User: What surface does this nanobody cover on the MrkH-like YcgR-like domain-containing protein from Klebsiella pneumoniae?

Target: MTEGTIKTSKYEIIAIFREELRKRTEIEIFFNNTSIITQLTRVDFAEFHIQTHRKIPSGHKIRFLLHSDSGKIEFNAALTKHDNSGVDKGIRYAFSLPECLQVVQRRRDPRFRLRHEHDFLLPRPP

Starting nanobody: QVQLVESGGGLVQAGGSLRLSCAASGYTSSISFMGWFRQAPGKEREGVAAMFSGDDDGLYADSVKGRFTISRDKGKNTVYLQMDSLKPEDTATYYCAALVGKPLKRSYFHWGQGTQVTVSS

Predicted complex (target, then binder):
Amino acid sequence: MTEGTIKTSKYEIIAIFREELRKRTEIEIFFNNTSIITQLTRVDFAEFHIQTHRKIPSGHKIRFLLHSDSGKIEFNAALTKHDNSGVDKGIRYAFSLPECLQVVQRRRDPRFRLRHEHDFLLPRPP
Amino acid sequence: QVQLVESGGGLVQAGGSLRLSCAASGYTSSISFMGWFRQAPGKEREGVAAMFSGDDDGLYADSVKGRFTISRDKGKNTVYLQMDSLKPEDTATYYCAALVGKPLKRSYFHWGQGTQVTVSS
Repeated sequence: MTEGTIKTSKYEIIAIFREELRKRTEIEIFFNNTSIITQLTRVDFAEFHIQTHRKIPSGHKIRFLLHSDSGKIEFNAALTKHDNSGVDKGIRYAFSLPECLQVVQRRRDPRFRLRHEHDFLLPRPP
Repeated sequence: QVQLVESGGGLVQAGGSLRLSCAASGYTSSISFMGWFRQAPGKEREGVAAMFSGDDDGLYADSVKGRFTISRDKGKNTVYLQMDSLKPEDTATYYCAALVGKPLKRSYFHWGQGTQVTVSS
């Protein structure tokens, strides 16, 4: 994977997100001068979803980093809706698919970011 | 090169069913996604359903959920679109498409020639 690559095709973005969802790749979400780490829970033609116990602010785009095996994938996305998943499952958030993705750096230490809030992490498949 | 051959279009009355098929040949192991797109006169081409490599479930546009089902025969590199409860607004040219390559490296789309689906009231 070449650092600095920008992806702007909607269907390439969906394909990338579907693969990272299947791999249970950690996604980092930045808001309120902090970050949380969780996983994609759904990807469709219009939206992707994440789940966390934290309240994510609405009204502007949120910055995301996917910690892929081949490098970090950066993008911004707007919150479209949210709902409570159940008593112990936190809040499901839906975001519009981003218009572009950027590959920003190769992964060096796969677990160095795990010390932030790790909501709903599952082991990566083999 | 990847080649796509779609078939199964035609004319059907509202409420009826059609099944589209798309057979891929060539370097099919490099295909990361196969799916169906449609374009009605005067409208932009839109995604209908997709099946991604490694997934067992399809993705669907909201307008077709519950009515259309995408499926795959991996042994033949063929995807199918079962279209039930057809409506006149489903009338369009339906294109099979494949995303060839690895999305995070190099990838590009291949398109079929399209097959006409016409749903009469």

Model: Mainly a helical face bearing target Y11, E12, I14, A15, I16, R18 and R22, with F45 and I73 nearby. The structures and binding effects discussed here all come from computation, not measurement. Numbering is sequential along each chain; substituted residues are the binder's, and their contact partners are the target's.

User: F52 in CDR2 rests on target I14, A15 and R18, and L99 in CDR3 on E12. What's the likely effect of F52P with L99Y?

Model: Likely a loss in binding, so the starting design remains the incumbent. The mutant has no reliable pose. Proline may distort CDR2, though tyrosine could share the blame.

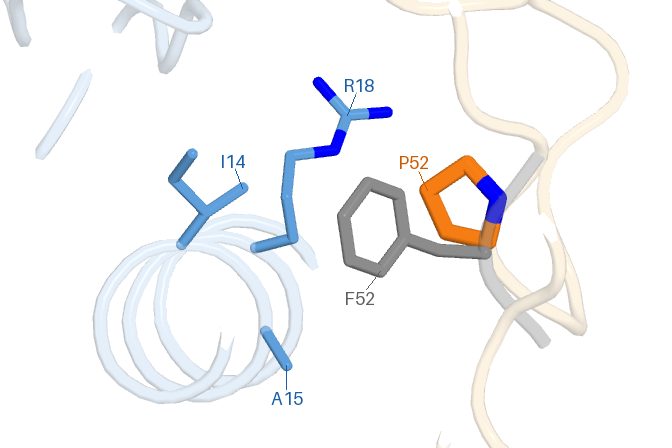
F52P beside target I14, A15 and R18, with the old side chain gray, the new one orange and target residues blue. These views use one predicted model apiece and draw its polar contacts as dashes; only those that persist from model to model count as bonds in the text.

User: F33 in CDR1 touches target Y11, and S53 in CDR2 grazes R22. Are F33M and S53A tolerated without loss of affinity?

Model: Yes, and predicted affinity even improves, making this the incumbent. Neither new residue holds a steady target contact, so the contacts don't explain the gain.

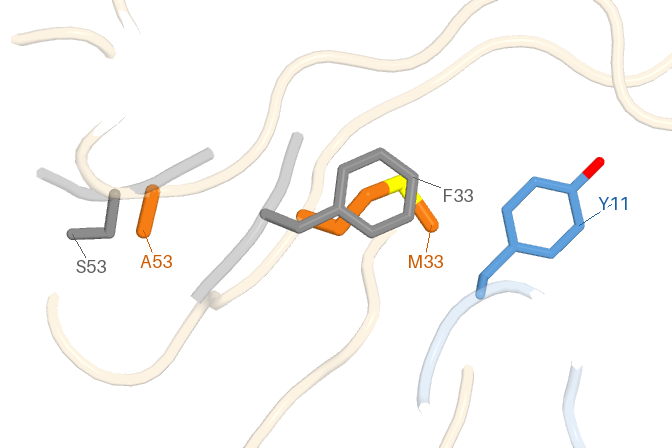
F33M and S53A, shown with target Y11.

User: In CDR2, D55 forms a salt bridge with target R18, and L59 lies against R18, D44 and F45. In CDR3, P103 touches E12 and I16 while its backbone hydrogen-bonds to K7. D55S, L59F and P103G: keep or toss?

Model: Toss; predicted binding worsens greatly, with no convincing pose. Lost charge, added bulk or a floppier CDR3 could each contribute.

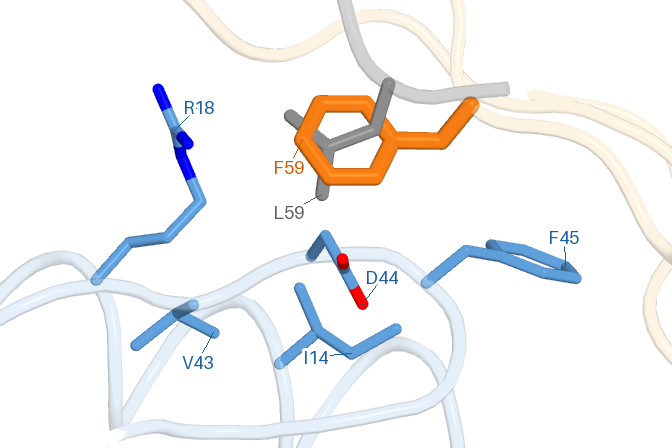
L59F near target R18, D44 and F45.

User: In CDR3, L104 contacts target I16 and I73, and F109 contacts Y11. Is L104F with F109Q favourable?

Model: No, it is predicted to be strongly unfavourable. F104 adds target S70 and V103, while Q109 keeps Y11 and hydrogen-bonds to S9. These contacts don't account for the loss, though the rigid ring at 104 may fit awkwardly.

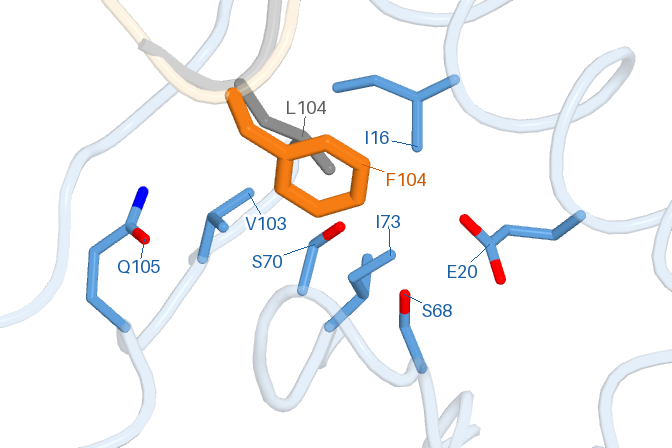
L104F among target I16, S70, I73 and V103.

User: G54 in CDR2 brushes target R22, and L99 leans on E12. How should the G54L, L99R mutant rank against the incumbent?

Model: Far below it in predicted binding, without a dependable pose. Arginine might seem to suit target E12, but it may not fit, or CDR2 may need glycine's flexibility.

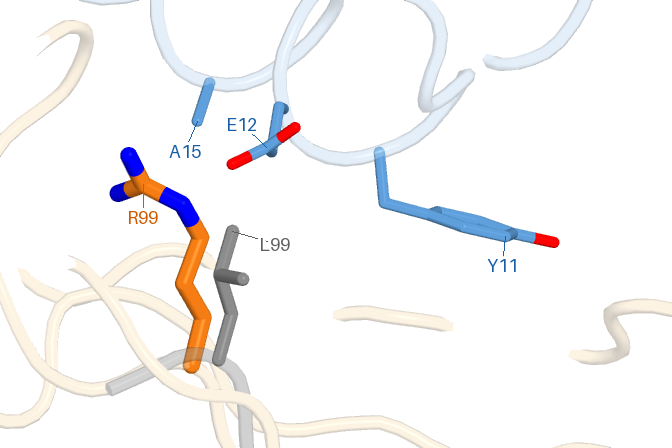
L99R laid onto the earlier design's pose, near target Y11, E12 and A15.

User: D55 pairs with target R18, and L104 meets I16 and I73. Do D55N and L104F make the binder stick better?

Model: No, modelled binding is much worse, and the pose is uncertain. Asparagine cannot form the salt bridge, and phenylalanine may crowd its site; their effects aren't separable here.

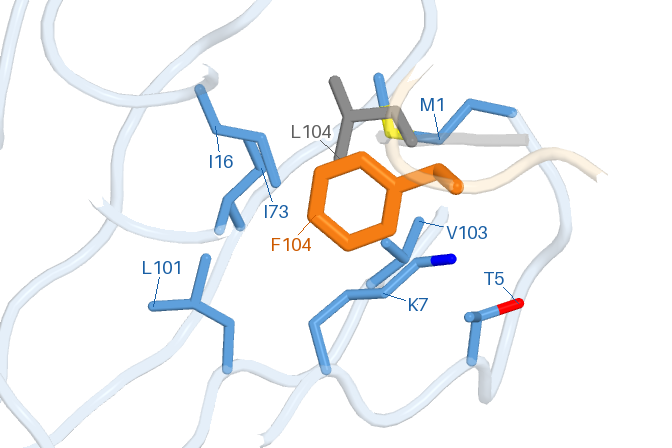
L104F superposed on the earlier design's pose, with target I16, I73 and V103.

User: S107 in CDR3 hydrogen-bonds to target E12, and F109 sits against Y11. What's the likely effect of S107K with F109Y?

Model: Likely a large loss in binding. No clear pose emerges. Lysine complements the glutamate's charge but probably cannot reproduce serine's short hydrogen bond; tyrosine's added hydroxyl may also matter.

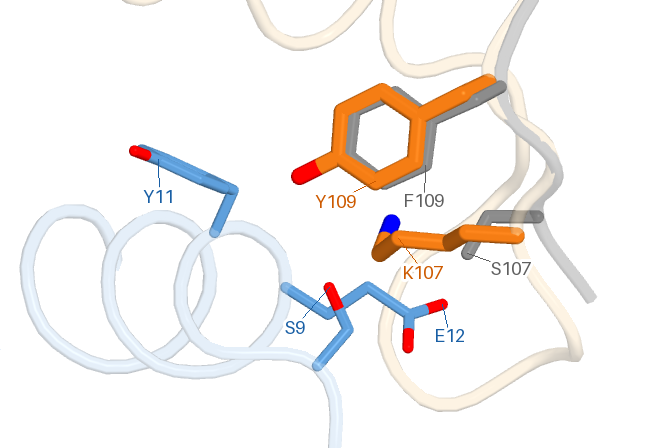
F109Y and S107K laid onto the earlier design's pose, beside target S9, Y11 and E12.

User: G54 skims target R22, and S107 bonds to E12. Are G54N and S107R tolerated?

Model: No, predicted affinity falls steeply, and the mutant cannot be placed reliably. A long cationic side chain again seems a poor replacement for serine, although G54N may contribute.

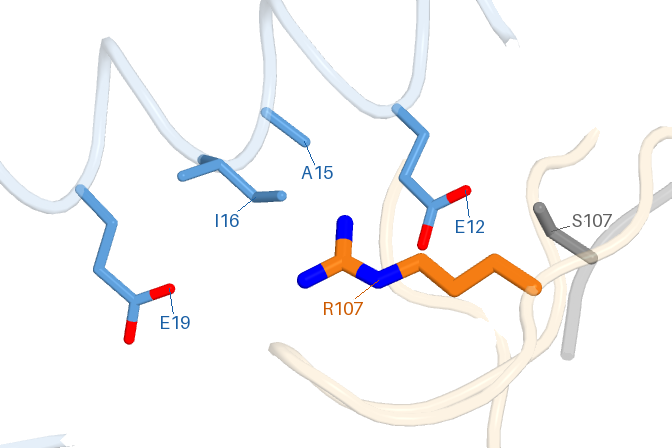
S107R near target E12, A15, I16 and E19.

User: F52 covers target I14, A15 and R18, while S107 holds E12. F52W with S107G: keep or toss?

Model: Toss; computed binding worsens sharply. W52 retains those partners, but G107 only grazes E12. Binder L59 loses R18, L99 loses E12 and K105 loses its backbone bond to K7. New contacts from binder L104 to T2 and F109 to E12 apparently cannot compensate. Removing serine's hydroxyl may unsettle CDR3.

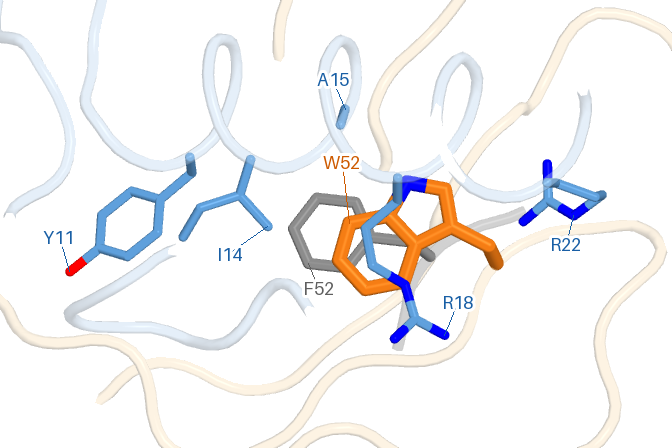
F52W against target I14, A15 and R18.

User: L59 touches target R18, D44 and F45; L104 touches I16 and I73; F109 touches Y11. Are L59W, L104V and F109V favourable together?

Model: No, the prediction is unfavourable. W59 trades D44 for I14, V104 trades I73 for S70, and V109 keeps Y11. Other contacts rearrange, including a new salt bridge from binder D62 to target R42. Valine may be too short at 104, or tryptophan too bulky at 59.

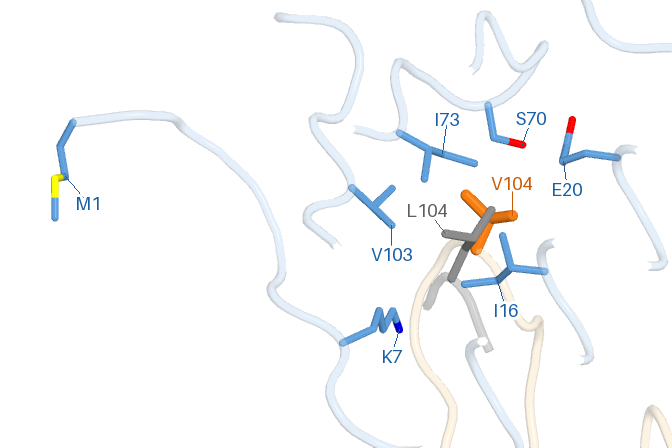
L104V with target I16, S70 and I73.

User: F52 spans target I14, A15 and R18, D55 pairs with R18, and F109 meets Y11. Where should the F52L, D55F, F109V mutant rank?

Model: About level in predicted binding, so the incumbent stays. L52 keeps only R18, F55 rests on R22 and V109 still meets Y11. Binder M33 gains A15 and A50 gains Y11. The salt bridge and both original rings appear dispensable in this combination, perhaps because new packing compensates.

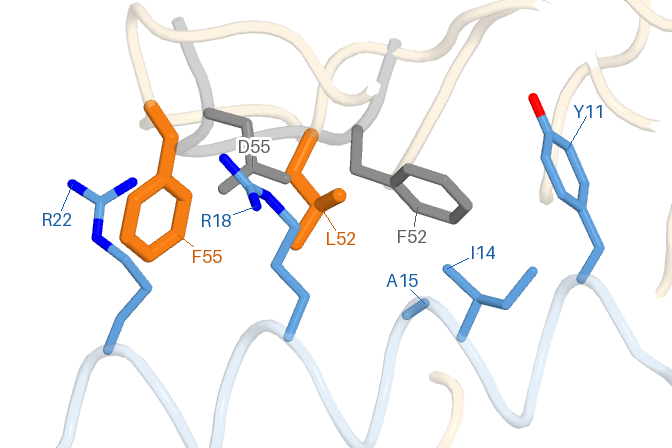
F52L and D55F near target I14, A15, R18 and R22.

User: L59 lies on target R18, D44 and F45, and L104 on I16 and I73. Do L59F and L104F make the binder stick better?

Model: No, expected binding is far worse, with no trustworthy pose. Both positions stay hydrophobic, so shape is the likelier problem at one or both.

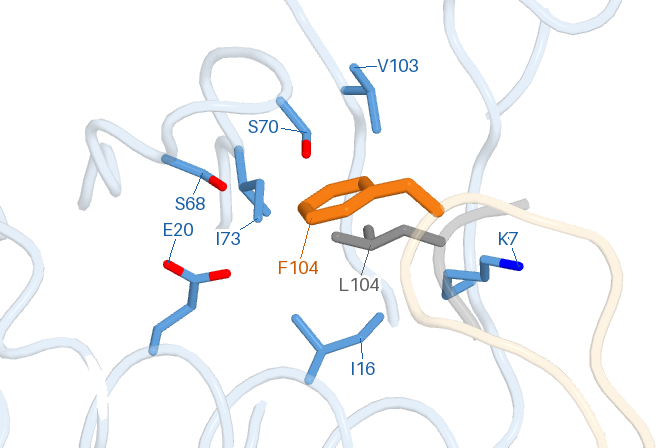
L104F beside target I16, S70, I73 and V103.

User: L99 presses on target E12, and S107 hydrogen-bonds to it. What's the likely effect of L99K with S107T?

Model: Likely a large loss in binding. The pose is unresolved. Threonine keeps a hydroxyl, but its methyl may spoil the geometry, or lysine may replace leucine's packing poorly.

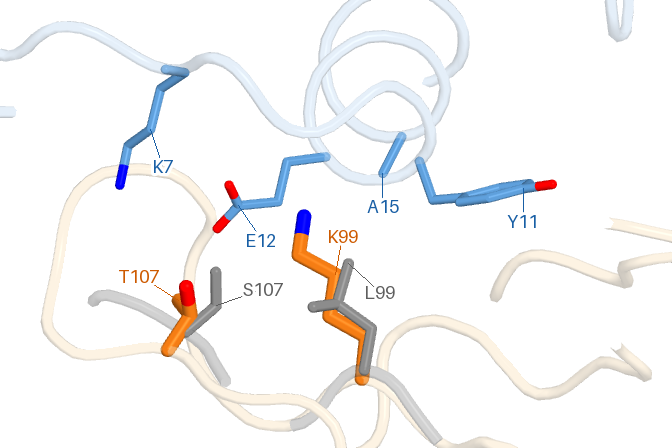
L99K and S107T overlaid on the earlier design's pose, with target K7, Y11, E12 and A15.

User: A50 in CDR2 touches target F45, L59 touches R18, D44 and F45, and F109 touches Y11. Are A50V, L59I and F109L tolerated?

Model: Yes, and computed affinity improves, so this mutant becomes the incumbent. V50 meets F45, I59 meets D44 and F45, and L109 only brushes Y11. Binder S107 gains packing and a backbone bond with E12, while G47 loses its bond to Y11. Branched aliphatic side chains may fit better around target F45, but no substitution earns the credit alone.

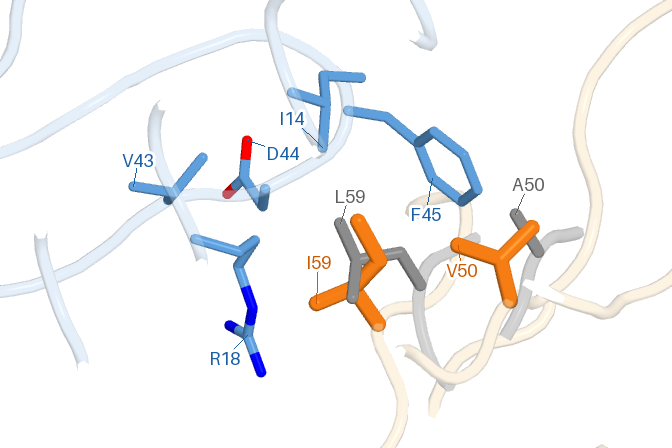
L59I and A50V near target R18, D44 and F45.

User: L104 now contacts target I16, I73 and V103, and the backbone of neighbouring K105 bonds to K7. Is L104I with K105M favourable?

Model: Yes, it is predicted to be favourable, and both carry forward. Each keeps its partners, while CDR1 gains contacts: binder T28 with target L121, and I31 and M34 with F120. The benefit may be indirect, through engagement of that target loop.

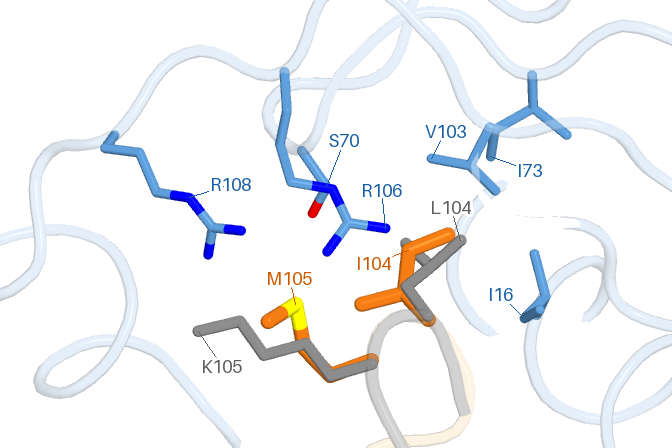
L104I and K105M, with the old binder laid onto the new pose, near target I16, I73 and V103.

User: M33 now touches target Y11. P103 bonds to K7 and touches E12, A15 and I16, while I104 meets I16, I73 and V103. How should the M33F, P103G, I104F mutant rank?

Model: Far below the incumbent in predicted binding. F33 keeps Y11, G103 merely grazes I16, and F104 leaves I16, adding S70, G71 and a backbone bond to K7. The pose shifts, losing contacts with target F120 and L121. A looser CDR3 carrying a larger side chain may reposition the binder.

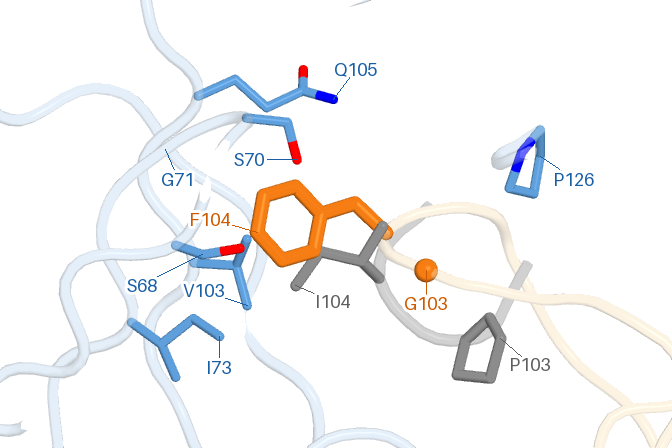
I104F and P103G with target S70, G71, I73 and V103.

User: Which design comes out best?

Model: The one carrying F33M, A50V, S53A, L59I, L104I, K105M and F109L. Its predicted binding is far better than the starting design's, and its interface is confidently modelled.

Final nanobody: QVQLVESGGGLVQAGGSLRLSCAASGYTSSISMMGWFRQAPGKEREGVAVMFAGDDDGIYADSVKGRFTISRDKGKNTVYLQMDSLKPEDTATYYCAALVGKPIMRSYLHWGQGTQVTVSS

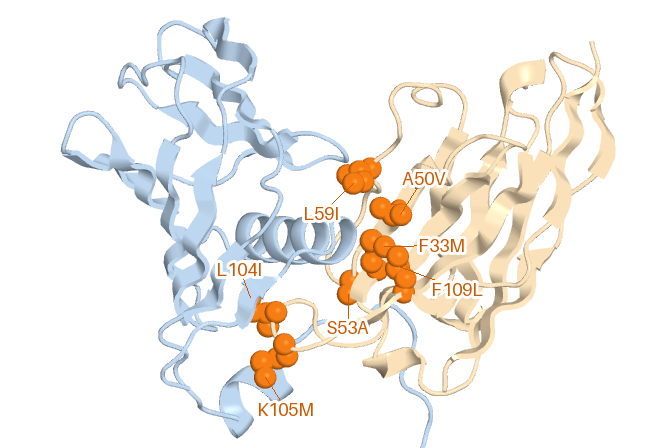
The whole final complex, with the target pale blue, the binder pale orange and side chains that differ from the start as orange spheres.

User: What does this target want from a binder?

Model: Substitutions always come in groups here, so individual preferences are inferences. In CDR3, the predictions favour leucine at 99 and serine at 107 against target E12, proline at 103 against the helix, and isoleucine or leucine at 104 among I16, I73 and V103. The binder's backbone at 103 and 105 holds target K7.

In CDR2, they favour compact, branched hydrophobic residues at 50 and 59 around target F45. Binder F52 covers the helix and D55 pairs with R18 and R22, though one hydrophobic alternative ranks level. Binder M33 and framework F37 cover target Y11, and position 109 needs no ring. CDR1, CDR2 and framework residues such as K74 also pack around target F120 and its neighbours.

The predictions disfavour every mutant with phenylalanine at 104, an aromatic at 59, glycine at 103, or a replacement for G54, L99 or S107. That includes positive charges at 99 or 107, however inviting target E12 looks.